User: The target is an Lrp/AsnC family transcriptional regulator from Paracoccaceae.

Target sequence: MSDLDSTDRSLIGLLRQNSRTPIASLAAMLKLSRITVRSRIERLVASGVIESFTIKLGSKTQKSFINAVMLINVEGAKADTLIRLLNKIPDVVGVYSTSGQWDAIAMLEADSLARFDAILREISGSQGVIRTETSIMLTSRKKAAV

Starting minibinder: MKFSAITIKYEPGKNWFIEAYDPNGREVVRIEFKDDGDKVKSSDEEFEDLTRTESILKLLEESAQ

Structure prediction before any mutation:
């Protein structure tokens, strides 16, 4: 991974505040040409410094989703296969390997009950799964860390 | 808030269980479904005629009150 210069760091900072900032505005703020800004962004994406651009849903929209935490026990030989399955499911927004009584945690975000039921059945019925426990997140007591 | 937690449990070869807990951590609803979605048993008459999805919806709606 190539070193970031001060211009790259400034550009990343502006994009983190608002990735929809027009190229012309970024160029003006950084005192660069539009062509230079575009090429720097393209390089940052191609090199993996910028992994992706995404959106953050507002609290009202997020409340219309079913959010859940699924705890999973899986046969050791099937753990990698399970992780690959979880990474392919769009409604799975986080996957963690854990130690202790559970082997993995999947964070779920479904936009309908039908979708929620489908992903519960798909994950829980996958080969090697020993058991699952899924808790629906009802009330946030503390805002999630940024 | 009538329910503080809603948990769905599954083990291959066994049934699905939906459990709802009150704010004191006491289980107050328990619903059992087969893999195909057929109801096996419910601890609460209000859930007797509901599918798995309908049961989850009812629990969510009551938790929001």

Every structure and binding outcome here is a prediction from modelling, not a measurement.

How would you classify the effect of Pro12Arg in the binder on affinity: enhancing, neutral or detrimental?

Reply: Enhancing, by prediction. Pro12 sits in a binder loop, against the target's Val129 and Ile130. Arginine gives up Val129 but forms a salt bridge with target Glu75 and a backbone hydrogen bond with Ile130. Proline has neither a charge nor a backbone NH, so both features plausibly help. This variant becomes the current lead.

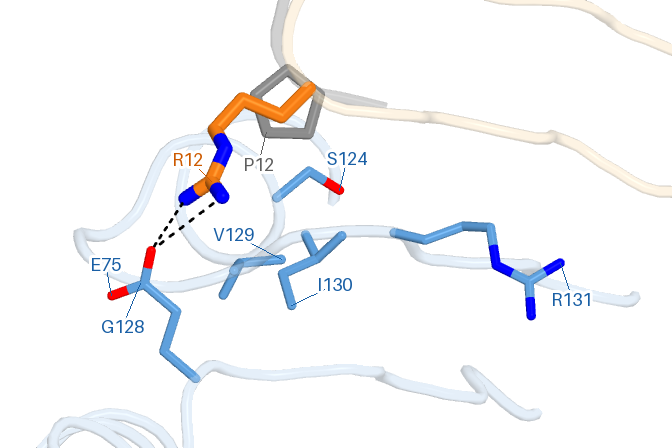
Pro12Arg near target Glu75, Val129 and Ile130, with the old side chain gray, the new one orange and target residues blue. In every panel, a dashed line is a polar contact in that particular model; the text goes by what most predictions agree on, which may be fewer bonds.

User: Is Asp35Leu together with Arg52Leu likely to strengthen binding?

Reply: Yes, the predictions say so. Arg52, on the binder's helix, makes a salt bridge with target Asp117 but lies near the likewise positive Arg121. Leucine removes that repulsion and rests against Asp117, which now hydrogen-bonds with binder Thr53. In the third strand, Leu35 only grazes Arg121, losing the backbone hydrogen bond of Asp35, while binder Pro23 gains one to target Arg141. Neither change can be credited alone, and both join Arg12 in the current lead.

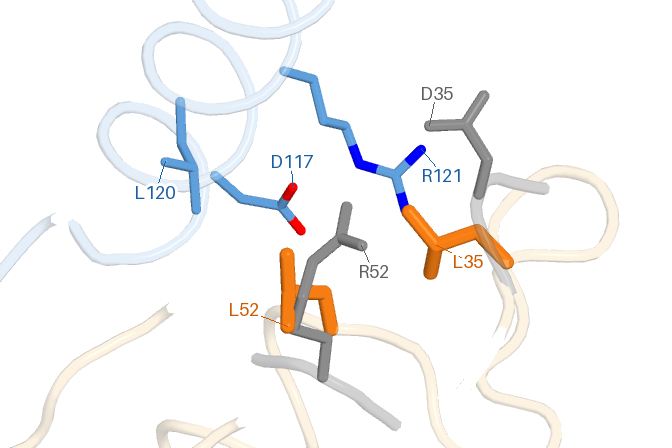
Arg52Leu and Asp35Leu with target Asp117, Leu120 and Arg121.

User: Does Thr53Val make the binder stick better to the target?

Reply: No, predicted binding is worse. Valine is about threonine's size and keeps this helix position against target Leu113 and Asp117, but it has no hydroxyl, and the hydrogen bonding to Asp117 disappears. That suggests the carboxylate needs a polar partner here. Thr53 stays.

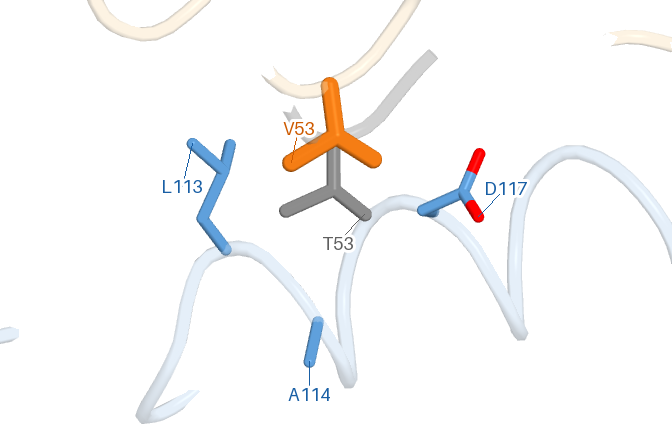
Thr53Val beside target Leu113, Ala114 and Asp117.

User: Is Thr53Val with Ile56Leu an upgrade over the current lead?

Reply: No, it's a predicted downgrade. Val53 again forfeits the hydrogen bonds to target Asp117. One helical turn along, Leu56 meets target Leu113 and Phe116 just as isoleucine does. Since Thr53Val is unfavorable alone, it may account for the loss, and Leu56 offers no evident rescue.

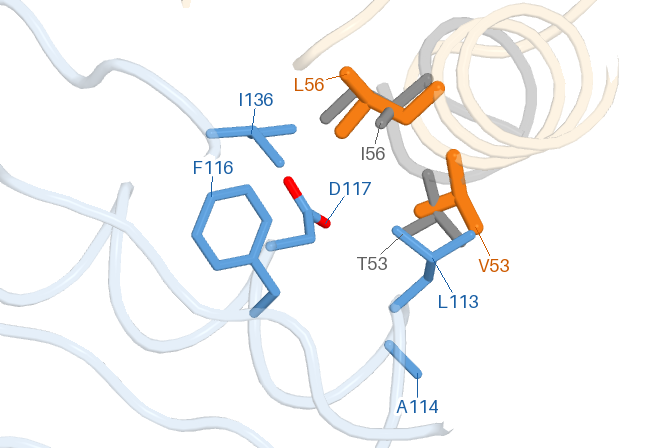
Thr53Val and Ile56Leu with target Leu113, Phe116 and Asp117.

User: How would you classify Ile8His plus Leu60Trp?

Reply: Strongly detrimental in the model. Ile8, in the binder's first strand, lies on a hydrophobic patch formed by target Phe116 and Leu120. The more polar histidine keeps the backbone bond to target Thr134 but loses Phe116. On the helix, Trp60 trades target Leu113 for Ile66, Ile136 and Leu138. Poorer coverage of the patch or the bulky new ring could be responsible.

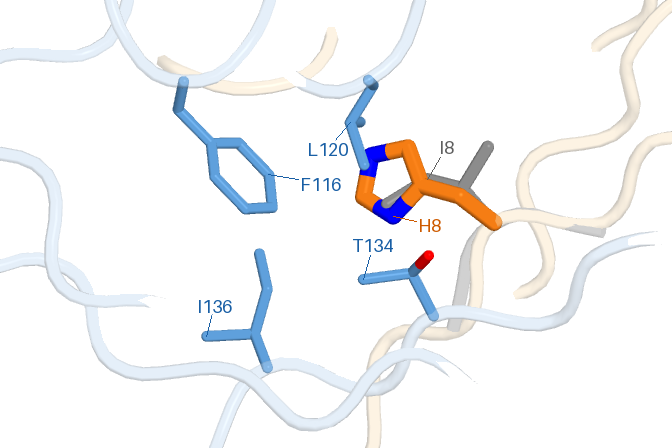
Ile8His among target Phe116, Leu120 and Thr134.

User: Are Tyr10Phe and Leu52Phe together likely to strengthen binding?

Reply: No, they are expected to weaken it. In the first strand, Phe10 retains contact with target Ser124 and Arg131 but lacks tyrosine's hydroxyl for bonding to the Ser124 backbone. Phe52 reaches target Leu120 as well as Asp117, yet the neighboring Thr53 loses its hydrogen bonds to Asp117. The larger ring may disturb that pairing, though the two changes aren't separated.

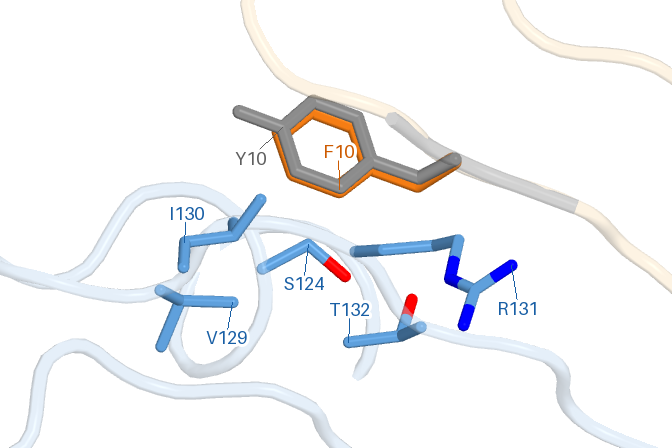
Tyr10Phe near target Ser124, Arg131 and Thr132.

User: Does Val28Leu help the binder hold on?

Reply: No, predicted binding stays roughly where it was. Neither residue at this third-strand position makes lasting contact with the target, so an extra carbon has little to offer the interface. The current lead keeps Val28.

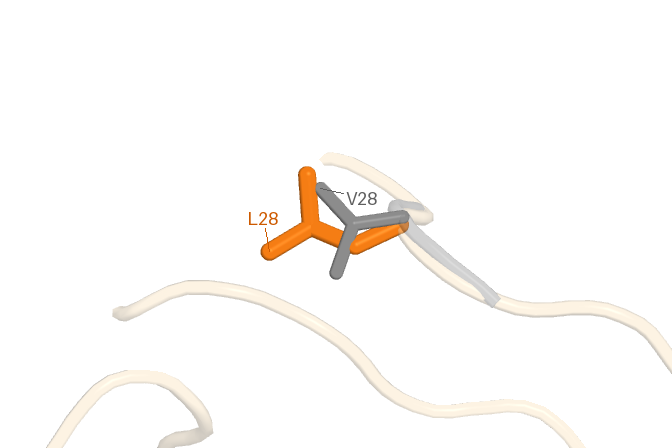
Val28Leu, with no target residue close enough to be drawn.

User: Would Ser4Ala with Ile8Leu be an upgrade?

Reply: No, it's computed to be a sideways move. Ser4, early in the first strand, only brushes target Ile136, Leu138 and Thr139, and alanine brushes just Leu138. Leu8 still covers target Phe116 and Leu120 and keeps the backbone bond to Thr134. The main contacts survive, and neither change is carried forward.

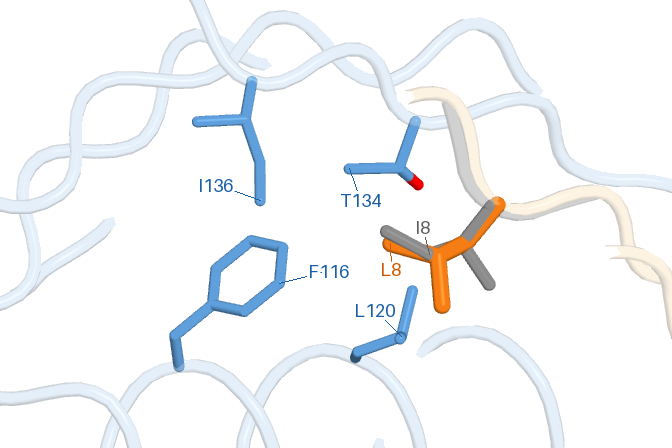
Ile8Leu against target Phe116, Leu120 and Thr134.

User: Is Leu57Glu enhancing, neutral or detrimental?

Reply: Detrimental, according to the prediction. Both side chains reach from the binder's helix to target Leu113, but glutamate brings a charge to a nonpolar partner, which probably costs it favorable contact with water. Binder Ile8 also loses touch with target Leu120. Leu57 stays.

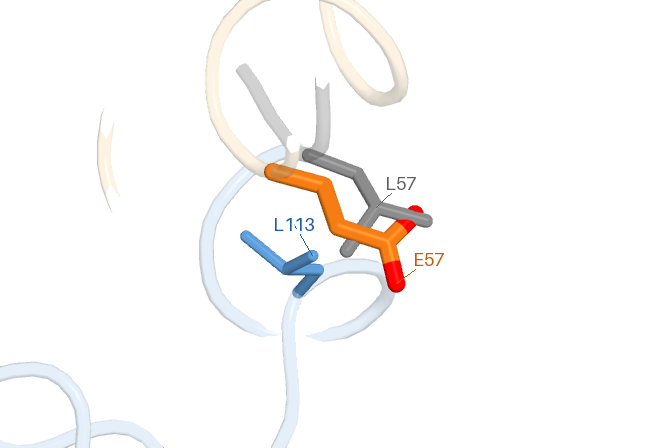
Leu57Glu next to target Leu113.

User: Is Glu11Gln likely to strengthen binding?

Reply: No, it's predicted to be neutral. Glu11, at the end of the first strand, lies along target Arg131 without forming a salt bridge. Glutamine has nearly the same shape and makes the same contact, so the negative charge seems dispensable. The current lead is unchanged.

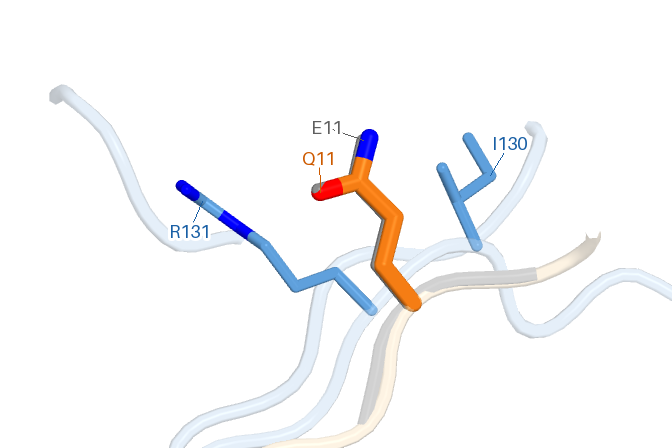
Glu11Gln beside target Ile130 and Arg131.

User: Do Phe3Gln and Glu11Arg make the binder stick better?

Reply: No, modelled binding gets worse. Phe3, near the binder's N-terminus, only skims target Leu138 and Thr139, and glutamine skims Leu138. Arg11 still lies along target Arg131, but now two positive charges sit close together. Repulsion is a plausible cause, although a contribution from Phe3Gln can't be excluded.

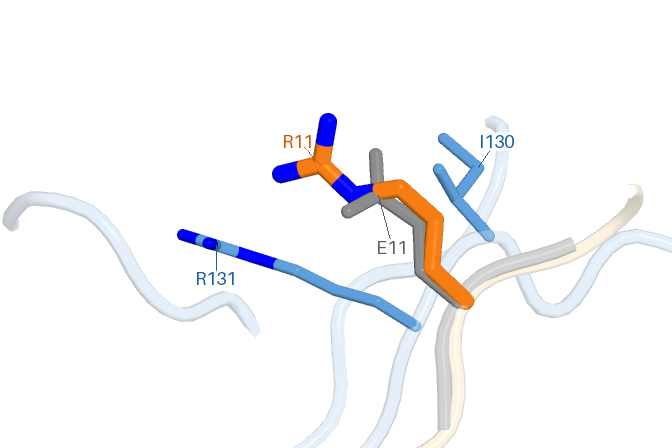
Glu11Arg beside target Ile130 and Arg131.

User: Is Leu35Ala an upgrade over the current lead?

Reply: No, the model makes it a downgrade. Leu35 hardly reaches target Arg121, and alanine actually gains a backbone hydrogen bond to it, so the local contacts don't explain the result. Elsewhere, binder Leu52 loses contact with target Asp117 and Thr53 loses its backbone bond there. Leucine may support that arrangement indirectly, and it stays.

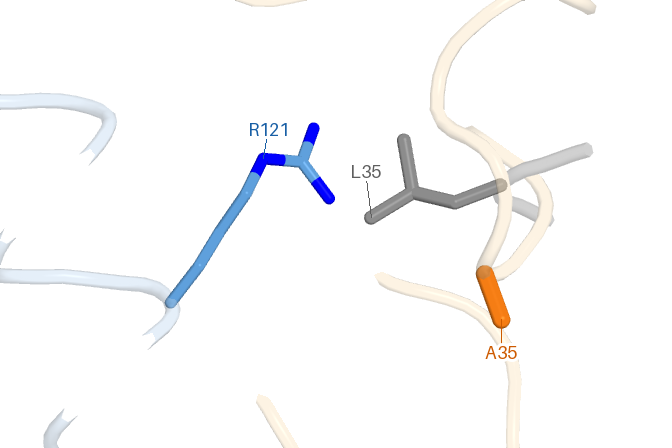
Leu35Ala near target Arg121.

User: How would you classify Ile8Val?

Reply: Detrimental to predicted affinity. Valine keeps the backbone bond to target Thr134 and the contact with Leu120, but it is one carbon smaller and no longer reaches Phe116. Being hydrophobic is apparently not enough here without the length to span the patch. Ile8 stays.

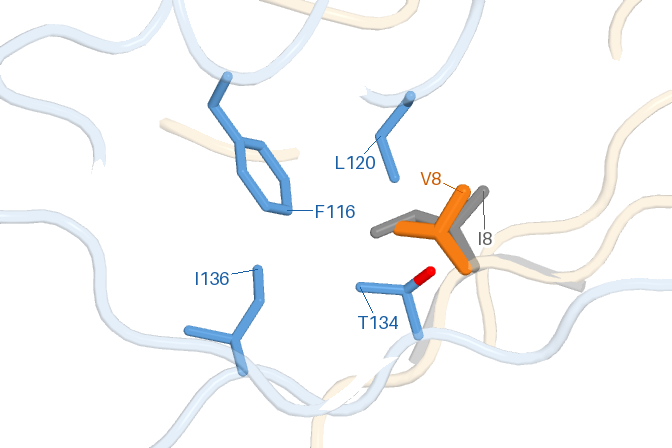
Ile8Val with target Phe116, Leu120 and Thr134.

User: Is Tyr10Lys likely to strengthen binding?

Reply: No, it's expected to be about neutral. Lysine loses the hydrogen bond to the target's Ser124 backbone and the contact with Arg131, but still lies against Ser124 and keeps the backbone pairing with Thr132. Neither tyrosine's ring nor its hydroxyl looks essential, which cautions against blaming Phe10 for the earlier double variant. The current lead keeps Tyr10.

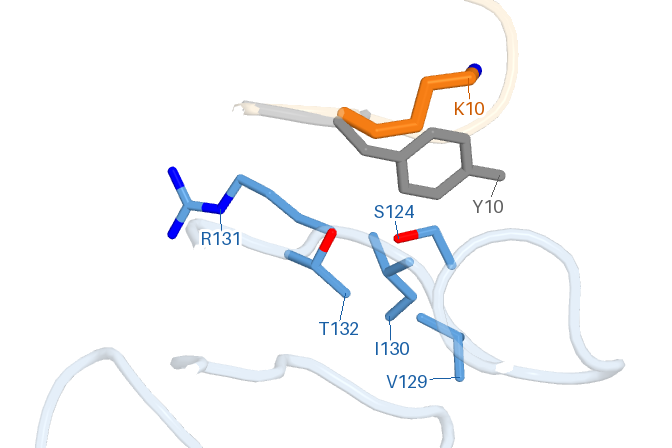
Tyr10Lys near target Ser124, Arg131 and Thr132.

User: Does Tyr10Glu with Thr53Met give a tighter hold on the target?

Reply: No, predicted binding is far worse. Glu10 exchanges the hydrogen bond to target Ser124 for new ones to Thr132. Met53 adds contact with target Ala114 but, like valine, loses the hydrogen bonding to Asp117, and binder Leu52 loses that residue too. This fits a need for threonine's hydroxyl, though Glu10 may share the cost.

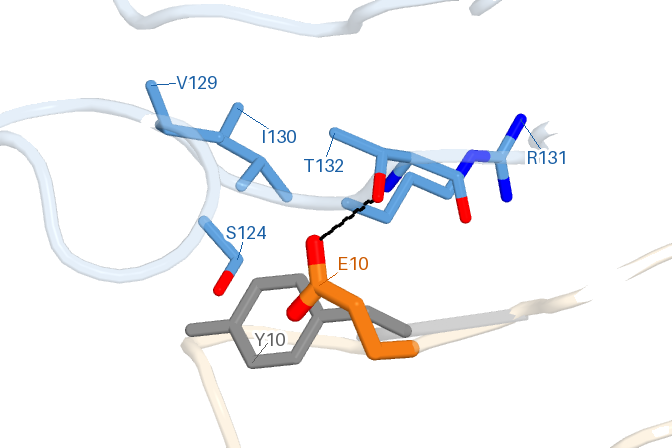
Tyr10Glu near target Ser124, Arg131 and Thr132.

User: Is Ile8Ala plus Leu60Tyr an upgrade?

Reply: No, it's a large predicted downgrade. Ala8 keeps the backbone bond to target Thr134 but reaches neither Phe116 nor Leu120. Tyr60, like tryptophan, leaves target Leu113 for Ile66, Ile136 and Leu138. The valine result makes the uncovered patch a likely contributor, while the aromatic residue's own effect remains unknown.

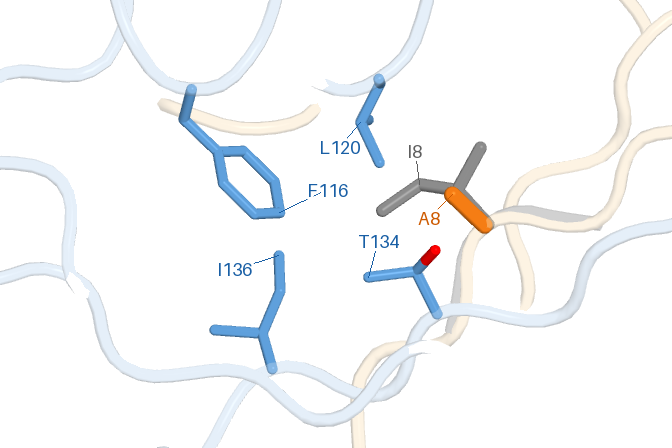
Ile8Ala with target Phe116, Leu120 and Thr134.

User: How would you classify Ile8Leu on its own?

Reply: Neutral in the predictions, as it is alongside Ser4Ala. Leucine matches isoleucine in size and preserves the contacts with target Phe116, Leu120 and Thr134. Covering the patch seems to matter more than where the side chain branches. The current lead retains Ile8.

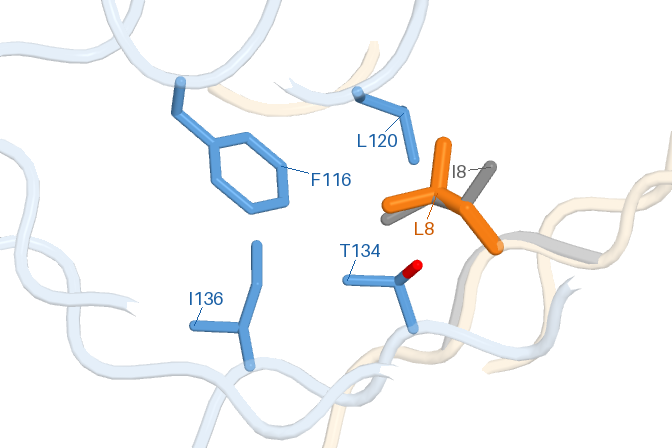
Ile8Leu against target Phe116, Leu120 and Thr134.

User: Are Glu11Asp and Leu52Tyr together likely to strengthen binding?

Reply: No, they are predicted to weaken it greatly. Asp11 still touches target Arg131, and Tyr52 still touches Asp117. However, binder Tyr10 loses its bond to target Ser124 and its contact with Arg131, and Pro23 loses its bond to Arg141. A shorter residue at 11 or a bulkier one at 52 might shift the fit, but the contacts don't explain so large a drop.

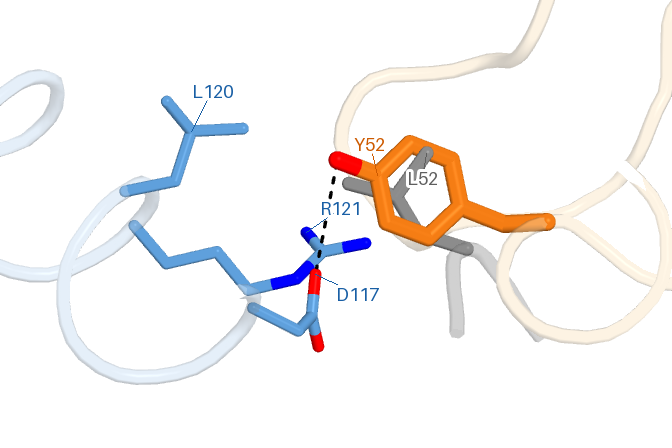
Leu52Tyr near target Asp117, Leu120 and Arg121.

User: Which design comes out best overall, and what does this target want from a binder?

Reply: The best carries Pro12Arg, Asp35Leu and Arg52Leu. It is predicted to bind far better than the starting design, with a confidently modelled interface.

Final sequence: MKFSAITIKYERGKNWFIEAYDPNGREVVRIEFKLDGDKVKSSDEEFEDLTLTESILKLLEESAQ

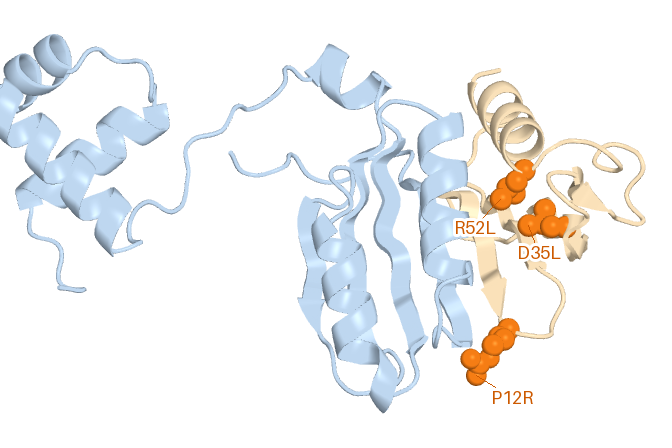
The final complex, with the target pale blue, the binder pale orange and side chains that differ from the start as orange spheres.

The predictions favor a binder strand that pairs with the target's edge, through backbone bonds from binder positions 6, 8, 10 and 12 to target Ile136, Thr134, Thr132 and Ile130. Position 8 needs isoleucine or leucine to cover target Phe116 and Leu120, and arginine at 12 adds a salt bridge to Glu75. Position 10 accepts tyrosine or lysine, and position 11 accepts glutamate or glutamine.

On the binder's helix, they favor threonine at 53 for hydrogen bonding to target Asp117, and aliphatic residues at 56, 57 and 60 around Leu113. Leucine at 52 is favored in combination with leucine at 35, although the latter hardly meets the target.

They disfavor shrinking position 8 or 35, removing the hydroxyl at 53, and putting a negative charge at 57. Histidine at 8, arginine at 11 and aromatic residues at 52 or 60 also look best avoided, with less certainty because each appears only alongside another change.